Side-chain choices in a minibinder for a bacterial dioxygenase

The target is a bacterial prolyl 4-hydroxylase alpha subunit Fe(2+) 2OG dioxygenase domain-containing protein, or one domain of it: MIEIFDDYLQEDEHQIIYDYFMGNLDKGDIANSMCWNWLNGISMKGDGHFQLVHQIFSNHNVISPAFDLMKPILKKEEVIGLARIKANCLIKTEEQIIFDWAFHTDFSDLGDEAITAIYYVNSNDGKTIFEDGKYVESKANRLLRFPHFMKHTGTTCTDEDRRIIINFNYYVPKHNHIDGI

The starting design is a 72-residue minibinder: MKGIKIIIKSPDGRTYAFGAEEDVDTEEEFNEEFDAAVEYMKDELGIEFDDEEELNELRESLLKEFELLKAL

Folding the sequences together gives this model.
């Protein structure tokens, strides 16, 4: 049901994504640096937690120049319909926070054939967790793929300054499976 | 050639996805699939778009997405 692919992109493709989202291209020039938007809540506004987000593709529109960096993933996944691409950043916490009250699906109404994927930008001790207790560790250049209807949540990390992932919601062709979609 | 999924957020806030059963390669073919999706929403789901200009803006956005995905 869930699928995990390590070393998903070629190393040079991953390195560009890593450097962009980790802020390694910054030479003190804020005007040309990637920006994060503060969201005041994990599961609901004002819940005492926060996250940083960067929207890349939403409502049929490219929102960020980071979209060009997503193209190798979109090509390898053979995407034929794209609902959203969004990066999330969770700041390190002294003790790991497990958001087990925030199990969710990314969209409520994409249908059973829609796919959710998570691309892990940096390695850290944070996790993606499913309702059945299965979890996926954050490992740089890993892609996690699962049916969109699977509820999931995440954690903070404790061993790095932040945990950065890129979320994809999309459709693929039937890979030689016939008819009906 | 790939199939296509046309993803539409309706005026009622729900999202619908429509698949083409055959390869879609040209703007004309895309427009045929878009028109079929809108007709299905009207006839089978009772969902209508308020005006033609809004509908054309949606068509243009989806066509742009189609061209982006096709160029990959």
């Amino acid at each position: 049901m869930i699928e995990i692919f390590d070393d998903y992109l070629q190393e040079d493709e991953h390195q560009i994504i890593y450097d962009y989202f980790m802020g390694n291209l910054d030479k003190g020039d804020i005007a040309n640096s990637m920006c994060w938007n503060w969201l005041n809540g994990i599961s609901m506004k004002g819940d005492g937690h926060f996250q940083l987000v960067h929207q890349i593709f939403s409502n049929h529109n490219v929102i960020s120049p980071a979209f060009d960096l997503m193209k190798p993933i979109l090509k390898k996944e053979e995407v034929i319909g794209l609902a959203r691409i969004k990066a999330n950043c969770l700041i390190k916490t002294e003790e790991q926070i497990i958001f087990d009250w925030a199990f969710h699906t990314d969209f409520s109404d994409l249908g059973d054939e829609a796919i959710t994927a998570i691309y892990y930008v940096n390695s850290n001790d944070g996790k993606t967790i499913f309702e059945d207790g299965k979890y996926v560790e954050s490992k740089a250049n890993r892609l996690l793929r699962f049916p969109h209807f699977m509820k999931h949540t995440g954690t903070t990390c404790t061993d790095e300054d932040r945990r950065i992932i890129i979320n994809f919601n999309y459709y693929v062709p039937k890979h030689n499976h016939i008819d009906g979609i | 050639m790939k199939g296509i999924k046309i993803i539409i957020k309706s005026p009622d806030g729900r999202t619908y996805a429509f698949g083409a059963e055959e390869d879609v390669d040209t703007e004309e073919e895309f427009n045929e699939e878009f028109d079929a999706a809108v007709e299905y929403m009207k006839d089978e789901l009772g969902i209508e778009f308020d005006d033609e200009e809004e509908l054309n803006e949606l068509r243009e956005s989806l066509l742009k997405e189609f061209e982006l995905l096709k160029a990959l």

The binder's first strand lies against the target, with backbone hydrogen bonds from its Lys5 to target Ile80 and from its Ile7 to target His60. Both of these binder residues, along with Ala17 on the second strand, rest against target Tyr171. The binder's second helix runs past target Phe57, His60, Val79 and Ile80, and its terminal Leu72 meets a target helix.

All structures and binding outcomes here come from computation, and none has been measured. Each step mutates the parent, meaning the best design so far, and only an improved variant replaces it.

Step 1 makes E65Q/L69E in the binder's second helix, and the predicted effect is strongly negative. In the parent, Glu65 touches target Phe57 and hydrogen-bonds to His60 and the Leu82 backbone, while Leu69 covers target Val79 and Ile80. The variant cannot be placed reliably on the target. A carboxylate facing that nonpolar patch is a plausible cause, although the two mutations are not separated.

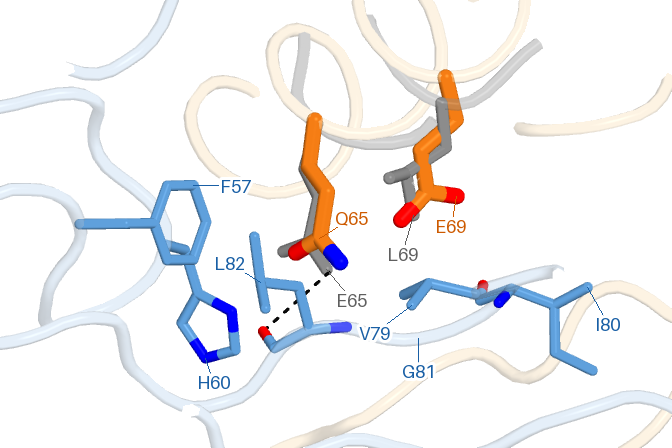
E65Q/L69E beside target Phe57, His60, Val79 and Ile80, with old side chains gray, new ones orange and target residues blue. Dashes in these pictures mark polar contacts in a single prediction; the discussion ignores those that don't recur across predictions.

Step 2, A20V/L72K, gives a far poorer predicted binder. Ala20, on the binder's second strand, has no consistent target partner, whereas Leu72 nestles against target Lys71, Leu74 and Lys75. No dependable binding arrangement emerges for the variant, perhaps because the new lysine would be repelled by those of the target.

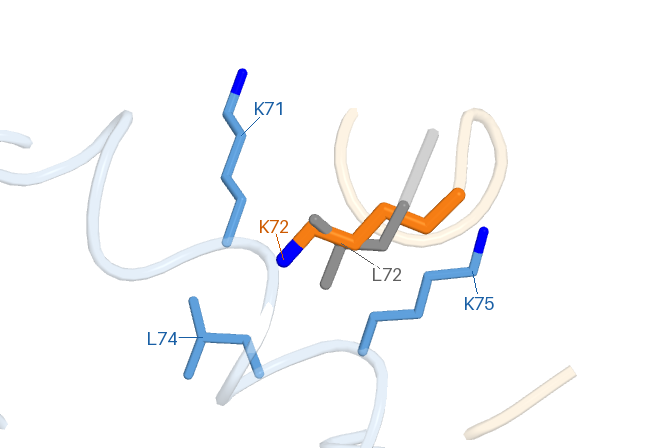
L72K laid onto the parent's pose, with target Lys71, Leu74 and Lys75.

Step 3 tries G3R/A20K, with a negative predicted effect. Gly3, in the binder's opening loop, grazes target Ile80, and arginine adds only glancing contact with target His175 and Ile178. Lys20, like the alanine before it, finds no partner. Binder Lys2 and Thr15 gain hydrogen bonds while Ile7 loses target Ala83, so the contacts offer no clear explanation.

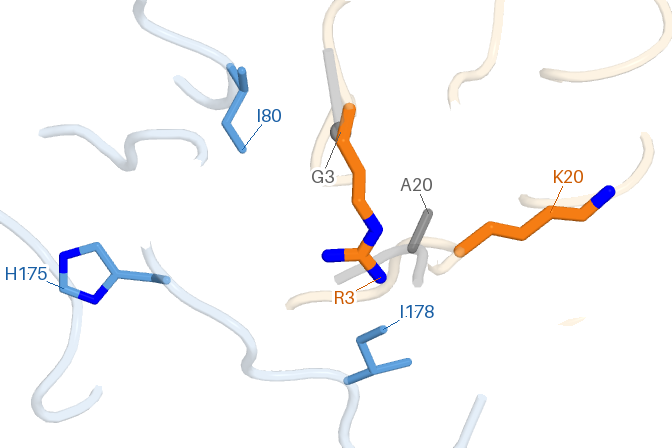
G3R/A20K with target Ile80, His175 and Ile178.

In step 4, G3L/L69I is a poorer predicted binder. Leu3 merely brushes target Ile80 and Pro173. At binder position 69, isoleucine keeps target Ile80 but trades Val79 for Gly81, and nearby Leu72 loses target Lys75. The beta-branched isomer may fit less well, which would make shape matter here as well as hydrophobicity.

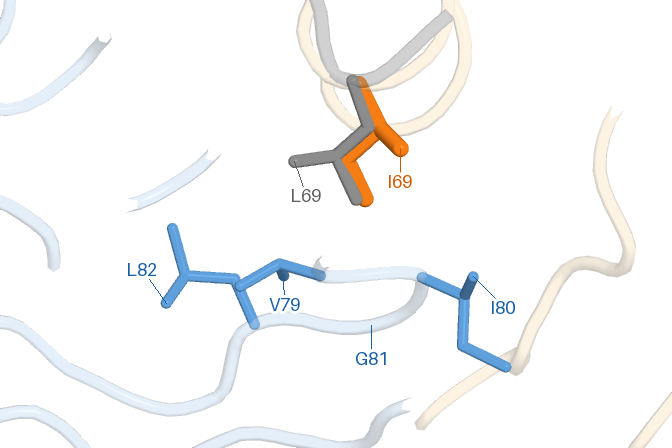
L69I with target Val79, Ile80, Gly81 and Leu82.

Step 5 introduces I4V/E65P, and the predicted effect is positive, so this becomes the parent. Position 4, on the binder's first strand, only skims target Ile80 with either side chain. Pro65 gives up the glutamate's hydrogen bonds and sits against target Phe57 and His60. Elsewhere, binder Thr15 leaves target Leu110 and hydrogen-bonds to Asp109, and binder Glu21 forms a salt bridge with target Lys174. Proline usually strains a helix, but its compact ring may suit these aromatic neighbours. A contribution from Val4 cannot be excluded.

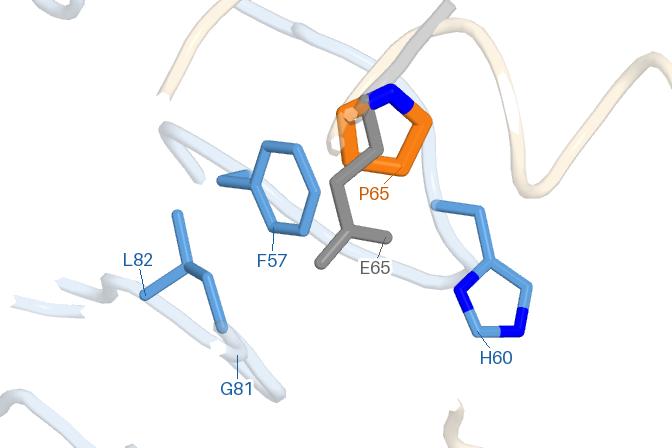
E65P with target Phe57, His60, Gly81 and Leu82.

For step 6, I7P/K64R, the predicted effect is large and negative. Binder Ile7 reaches target His60, Gly81, Leu82, Ala83 and Tyr171, but proline retains only His60, backbone hydrogen bond included. On the second helix, Arg64 turns a faint contact with target Asn61 into a hydrogen bond. Target Asp109 loses its hydrogen bonds to binder Thr15 and pairs with binder Arg14. The likeliest cost is the lost packing at position 7, where proline is also an awkward strand residue.

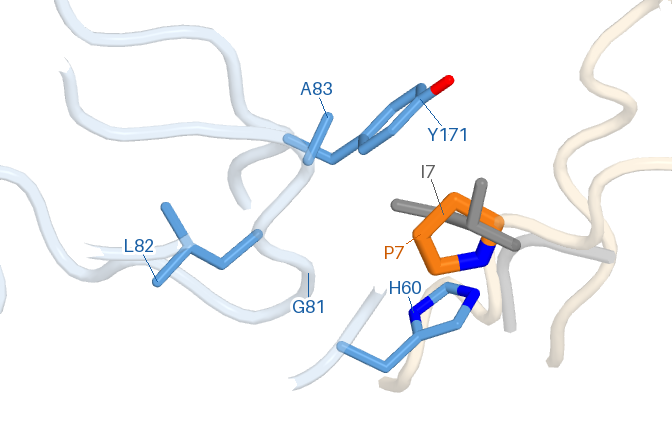
I7P with target His60, Gly81, Leu82, Ala83 and Tyr171.

Step 7 changes both ends of the binder with K2Y/L72M, yielding a much poorer predicted binder. Position 2 moves from target Pro173 to His175. Met72 keeps target Lys71 and Leu74 but exchanges Lys75 for Phe67, and binder Thr15 loses its hydrogen bond to target Asp109. Flexible methionine may anchor the terminus less well than leucine, though these modest changes hardly explain so large a drop.

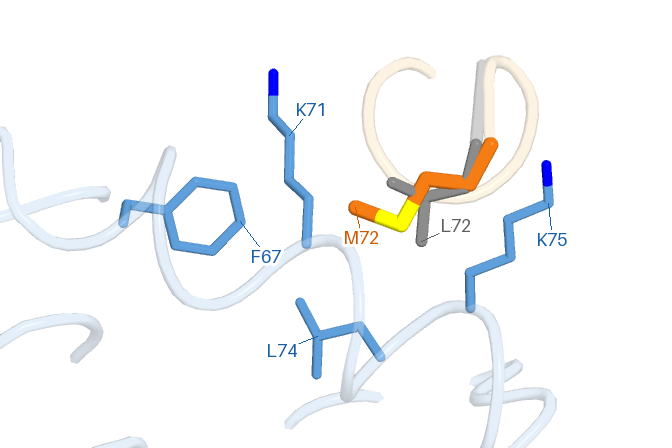
L72M with target Phe67, Lys71, Leu74 and Lys75.

Step 8 is V4P/L69F, and its predicted effect is strongly negative. The parent's Val4 is peripheral, but its Leu69 fits against target Val79, Ile80 and Gly81. The variant has no trustworthy placement. Phenylalanine may be too bulky for that patch, or proline may distort the strand just before it pairs with the target.

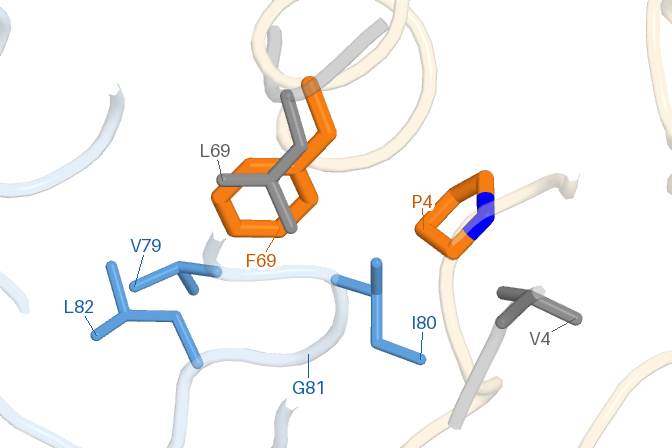
V4P/L69F with target Val79, Ile80, Gly81 and Leu82.

With A17V/K64R, step 9 produces a better predicted binder, which is carried forward. Val17 stays on target Tyr171, and Arg64 again hydrogen-bonds to target Asn61. Binder Ile7 loses target Leu82, and Thr15 loses its backbone hydrogen bond to target Asp109. Valine favors strands and offers the tyrosine more nonpolar surface, while arginine reaches farther than lysine, so either could help. Arg64 being acceptable here also points toward Pro7 as the problem in step 6.

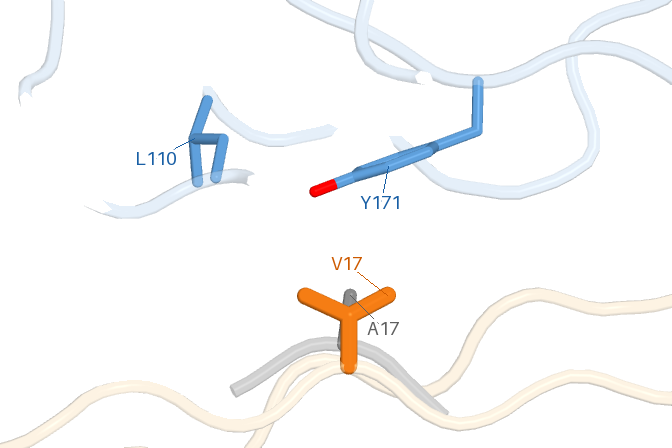
A17V with target Leu110 and Tyr171.

Step 10 makes K5M/S61N, and the predicted effect is negative. Met5 preserves the backbone hydrogen bond to target Ile80 and the packing against Ile80 and Tyr171, but cannot form the lysine's salt bridge with target Glu113. Binder position 61, in the second helix, scarcely reaches target His60 either way. Losing the charge pair with no new contact in return may be the cost.

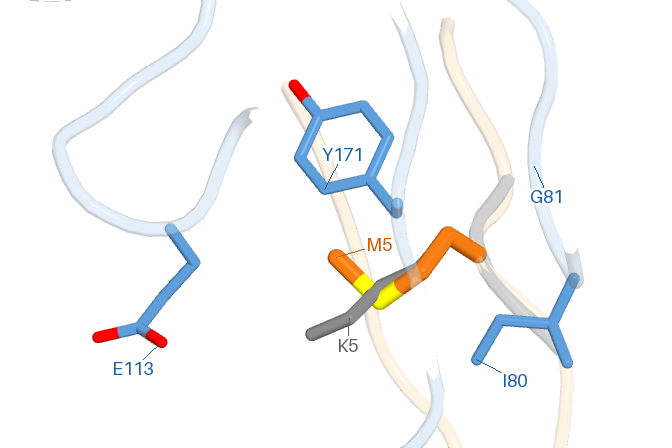
K5M with target Ile80, Gly81, Glu113 and Tyr171.

Step 11 makes K5A/G19L, and the predicted effect is positive, giving a new parent. Ala5 keeps the backbone hydrogen bond and still touches target Tyr171, but gives up the salt bridge and the packing against target Ile80. Binder Ile7 also loses target Ala83. On the second strand, where Gly19 had no lasting contact, Leu19 now lies against target Glu113 and Tyr171. A small residue on one strand plausibly makes room for a larger one on its neighbour. In this combination, the salt bridge is dispensable.

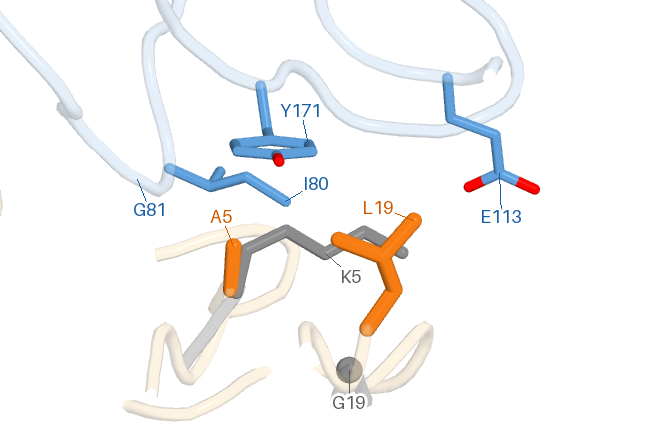
K5A/G19L with target Ile80, Gly81, Glu113 and Tyr171.

The variant in step 12, I7P/L62H, is a poorer predicted binder. Pro7 keeps target Tyr171 but loses both packing and the backbone hydrogen bond with target His60. Binder Leu62, on the second helix, also leans on that histidine, which His62 only grazes. Among other shifts, binder Lys2 loses target Pro173 and Leu19 loses target Glu113. A loosened hold around target His60 is a reasonable explanation.

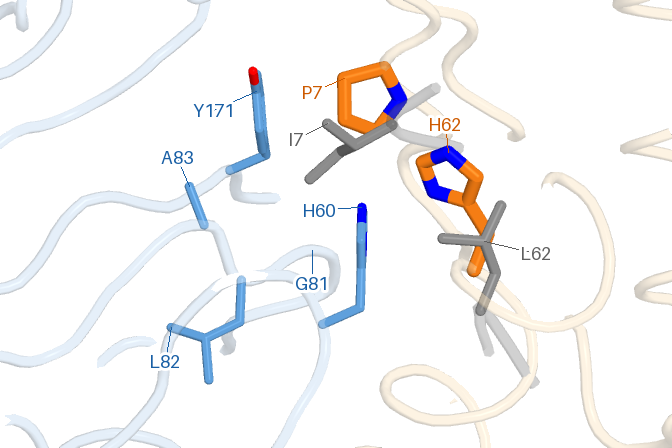
I7P/L62H with target His60, Gly81, Leu82, Ala83 and Tyr171.

Step 13 tries L62H/P65T, and the predicted effect is roughly neutral, so the parent stays. Both new side chains hydrogen-bond to target His60. His62 also packs against it, and Thr65 retains target Phe57. Binder Ile7 shifts its packing from target His60 to Gly81, Leu82 and Ala83. Polar residues thus seem acceptable here, perhaps because their hydrogen bonds just repay the cost of shedding water.

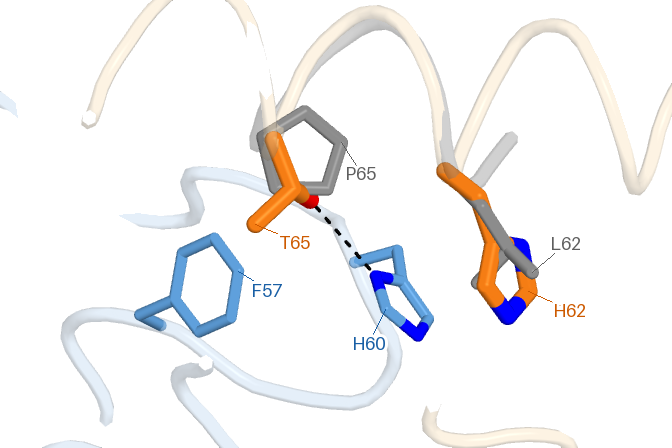
L62H/P65T with target Phe57 and His60.

Step 14, V17A/E21L, gives a far poorer predicted binder. Ala17 no longer holds target Tyr171. In the loop after the second strand, Leu21 forfeits the salt bridge with target Lys174 and only skims target Ile80. The binder shifts on the target, possibly because both attachments weaken together.

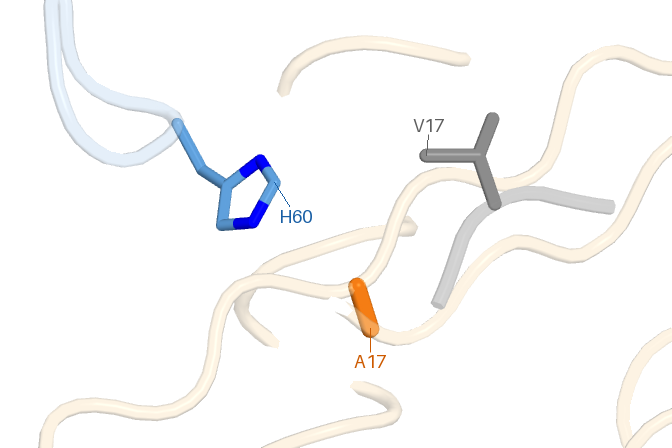
V17A with target His60, the old binder laid onto the new pose.

In step 15, V4N/L72N has a strongly negative predicted effect. The parent's Leu72 sits against target Lys71, Leu74 and Lys75, with a backbone hydrogen bond to Lys75, and Asn72 keeps none of this. The binder adopts a different placement, in which position 4 leaves target Ile80 and hydrogen-bonds to target Lys71. Removing a nonpolar anchor may have released the original arrangement.

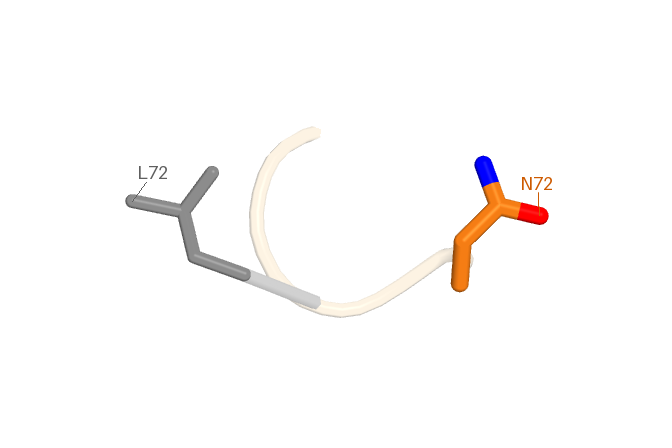
L72N, the old binder laid onto the new pose, with no target residue near enough to draw.

Step 16 pairs V17A/E21A, and the result is a poorer predicted binder. Ala17 still touches target Tyr171, but Ala21 loses the salt bridge to target Lys174, and binder Thr15 loses its hydrogen bond to target Asp109. Those polar losses and the smaller side chain at 17 could each contribute. Only position 21 differs from step 14, so in this background alanine is less damaging there than leucine.

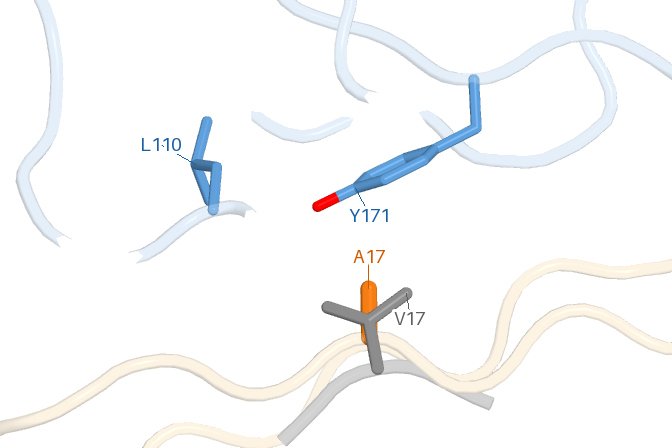
V17A with target Leu110 and Tyr171.

For T15K/E21Q in step 17, the predicted effect is negative. Lys15, on the binder's second strand, replaces threonine's hydrogen bond to target Asp109 with a salt bridge. Gln21 still touches target Lys174 but has no charge to pair with it. Alongside steps 14 and 16, this suggests that the negative charge at 21 matters, although it is never removed alone.

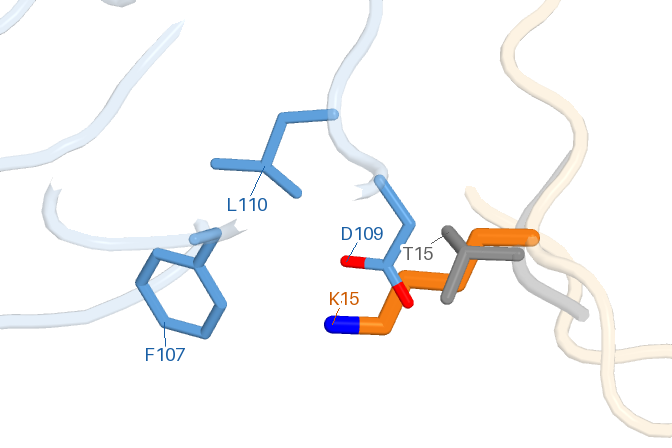
T15K with target Phe107, Asp109 and Leu110.

Step 18 introduces V17A/P65F, a much poorer predicted binder. Ala17 remains on target Tyr171. Phe65 keeps target Phe57 but leaves His60 for Phe67 and Leu82, and binder Leu69 loses target Gly81. The large ring may disturb how the helix sits, adding to any cost of shortening Val17.

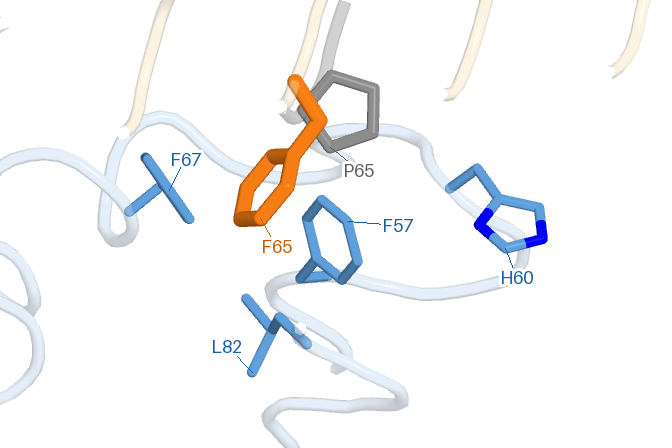
P65F with target Phe57, His60, Phe67 and Leu82.

The best design overall comes from step 11 and carries I4V/K5A/A17V/G19L/K64R/E65P. It is a far better predicted binder than the starting design, and its interface is modelled with confidence.

Its sequence is: MKGVAIIIKSPDGRTYVFLAEEDVDTEEEFNEEFDAAVEYMKDELGIEFDDEEELNELRESLLRPFELLKAL

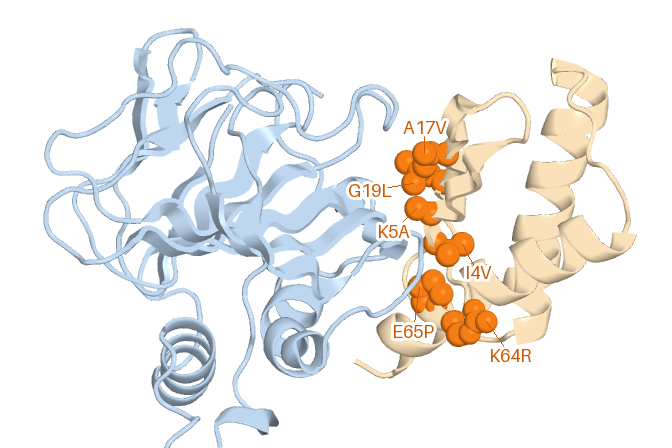
The final complex, with the target pale blue, the binder pale orange and side chains that differ from the start as orange spheres.

For this target, the predictions favor a binder strand held by backbone hydrogen bonds from positions 5 and 7 to target Ile80 and His60. They favor nonpolar cover for target Tyr171, supplied by a small Ala5 together with Ile7, Val17 and Leu19. Along the binder's helix, Leu62 with Pro65 suits the surface around target Phe57 and His60, and histidine with threonine does about as well. Leucine is preferred at 69, against target Val79 to Gly81, and at 72, against target Lys71, Leu74 and Lys75. Around this core, the favored polar pairs are binder Glu21 with target Lys174, binder Thr15 with target Asp109, and binder Lys2 with target Glu78.

The predictions disfavor variants with proline in the first strand, phenylalanine at 65 or 69, an uncharged residue at 21, or any of the tested replacements for Leu69 and Leu72, even conservative ones. Because every step changes two residues, these preferences are inferences, and they are firmest where different pairings point the same way.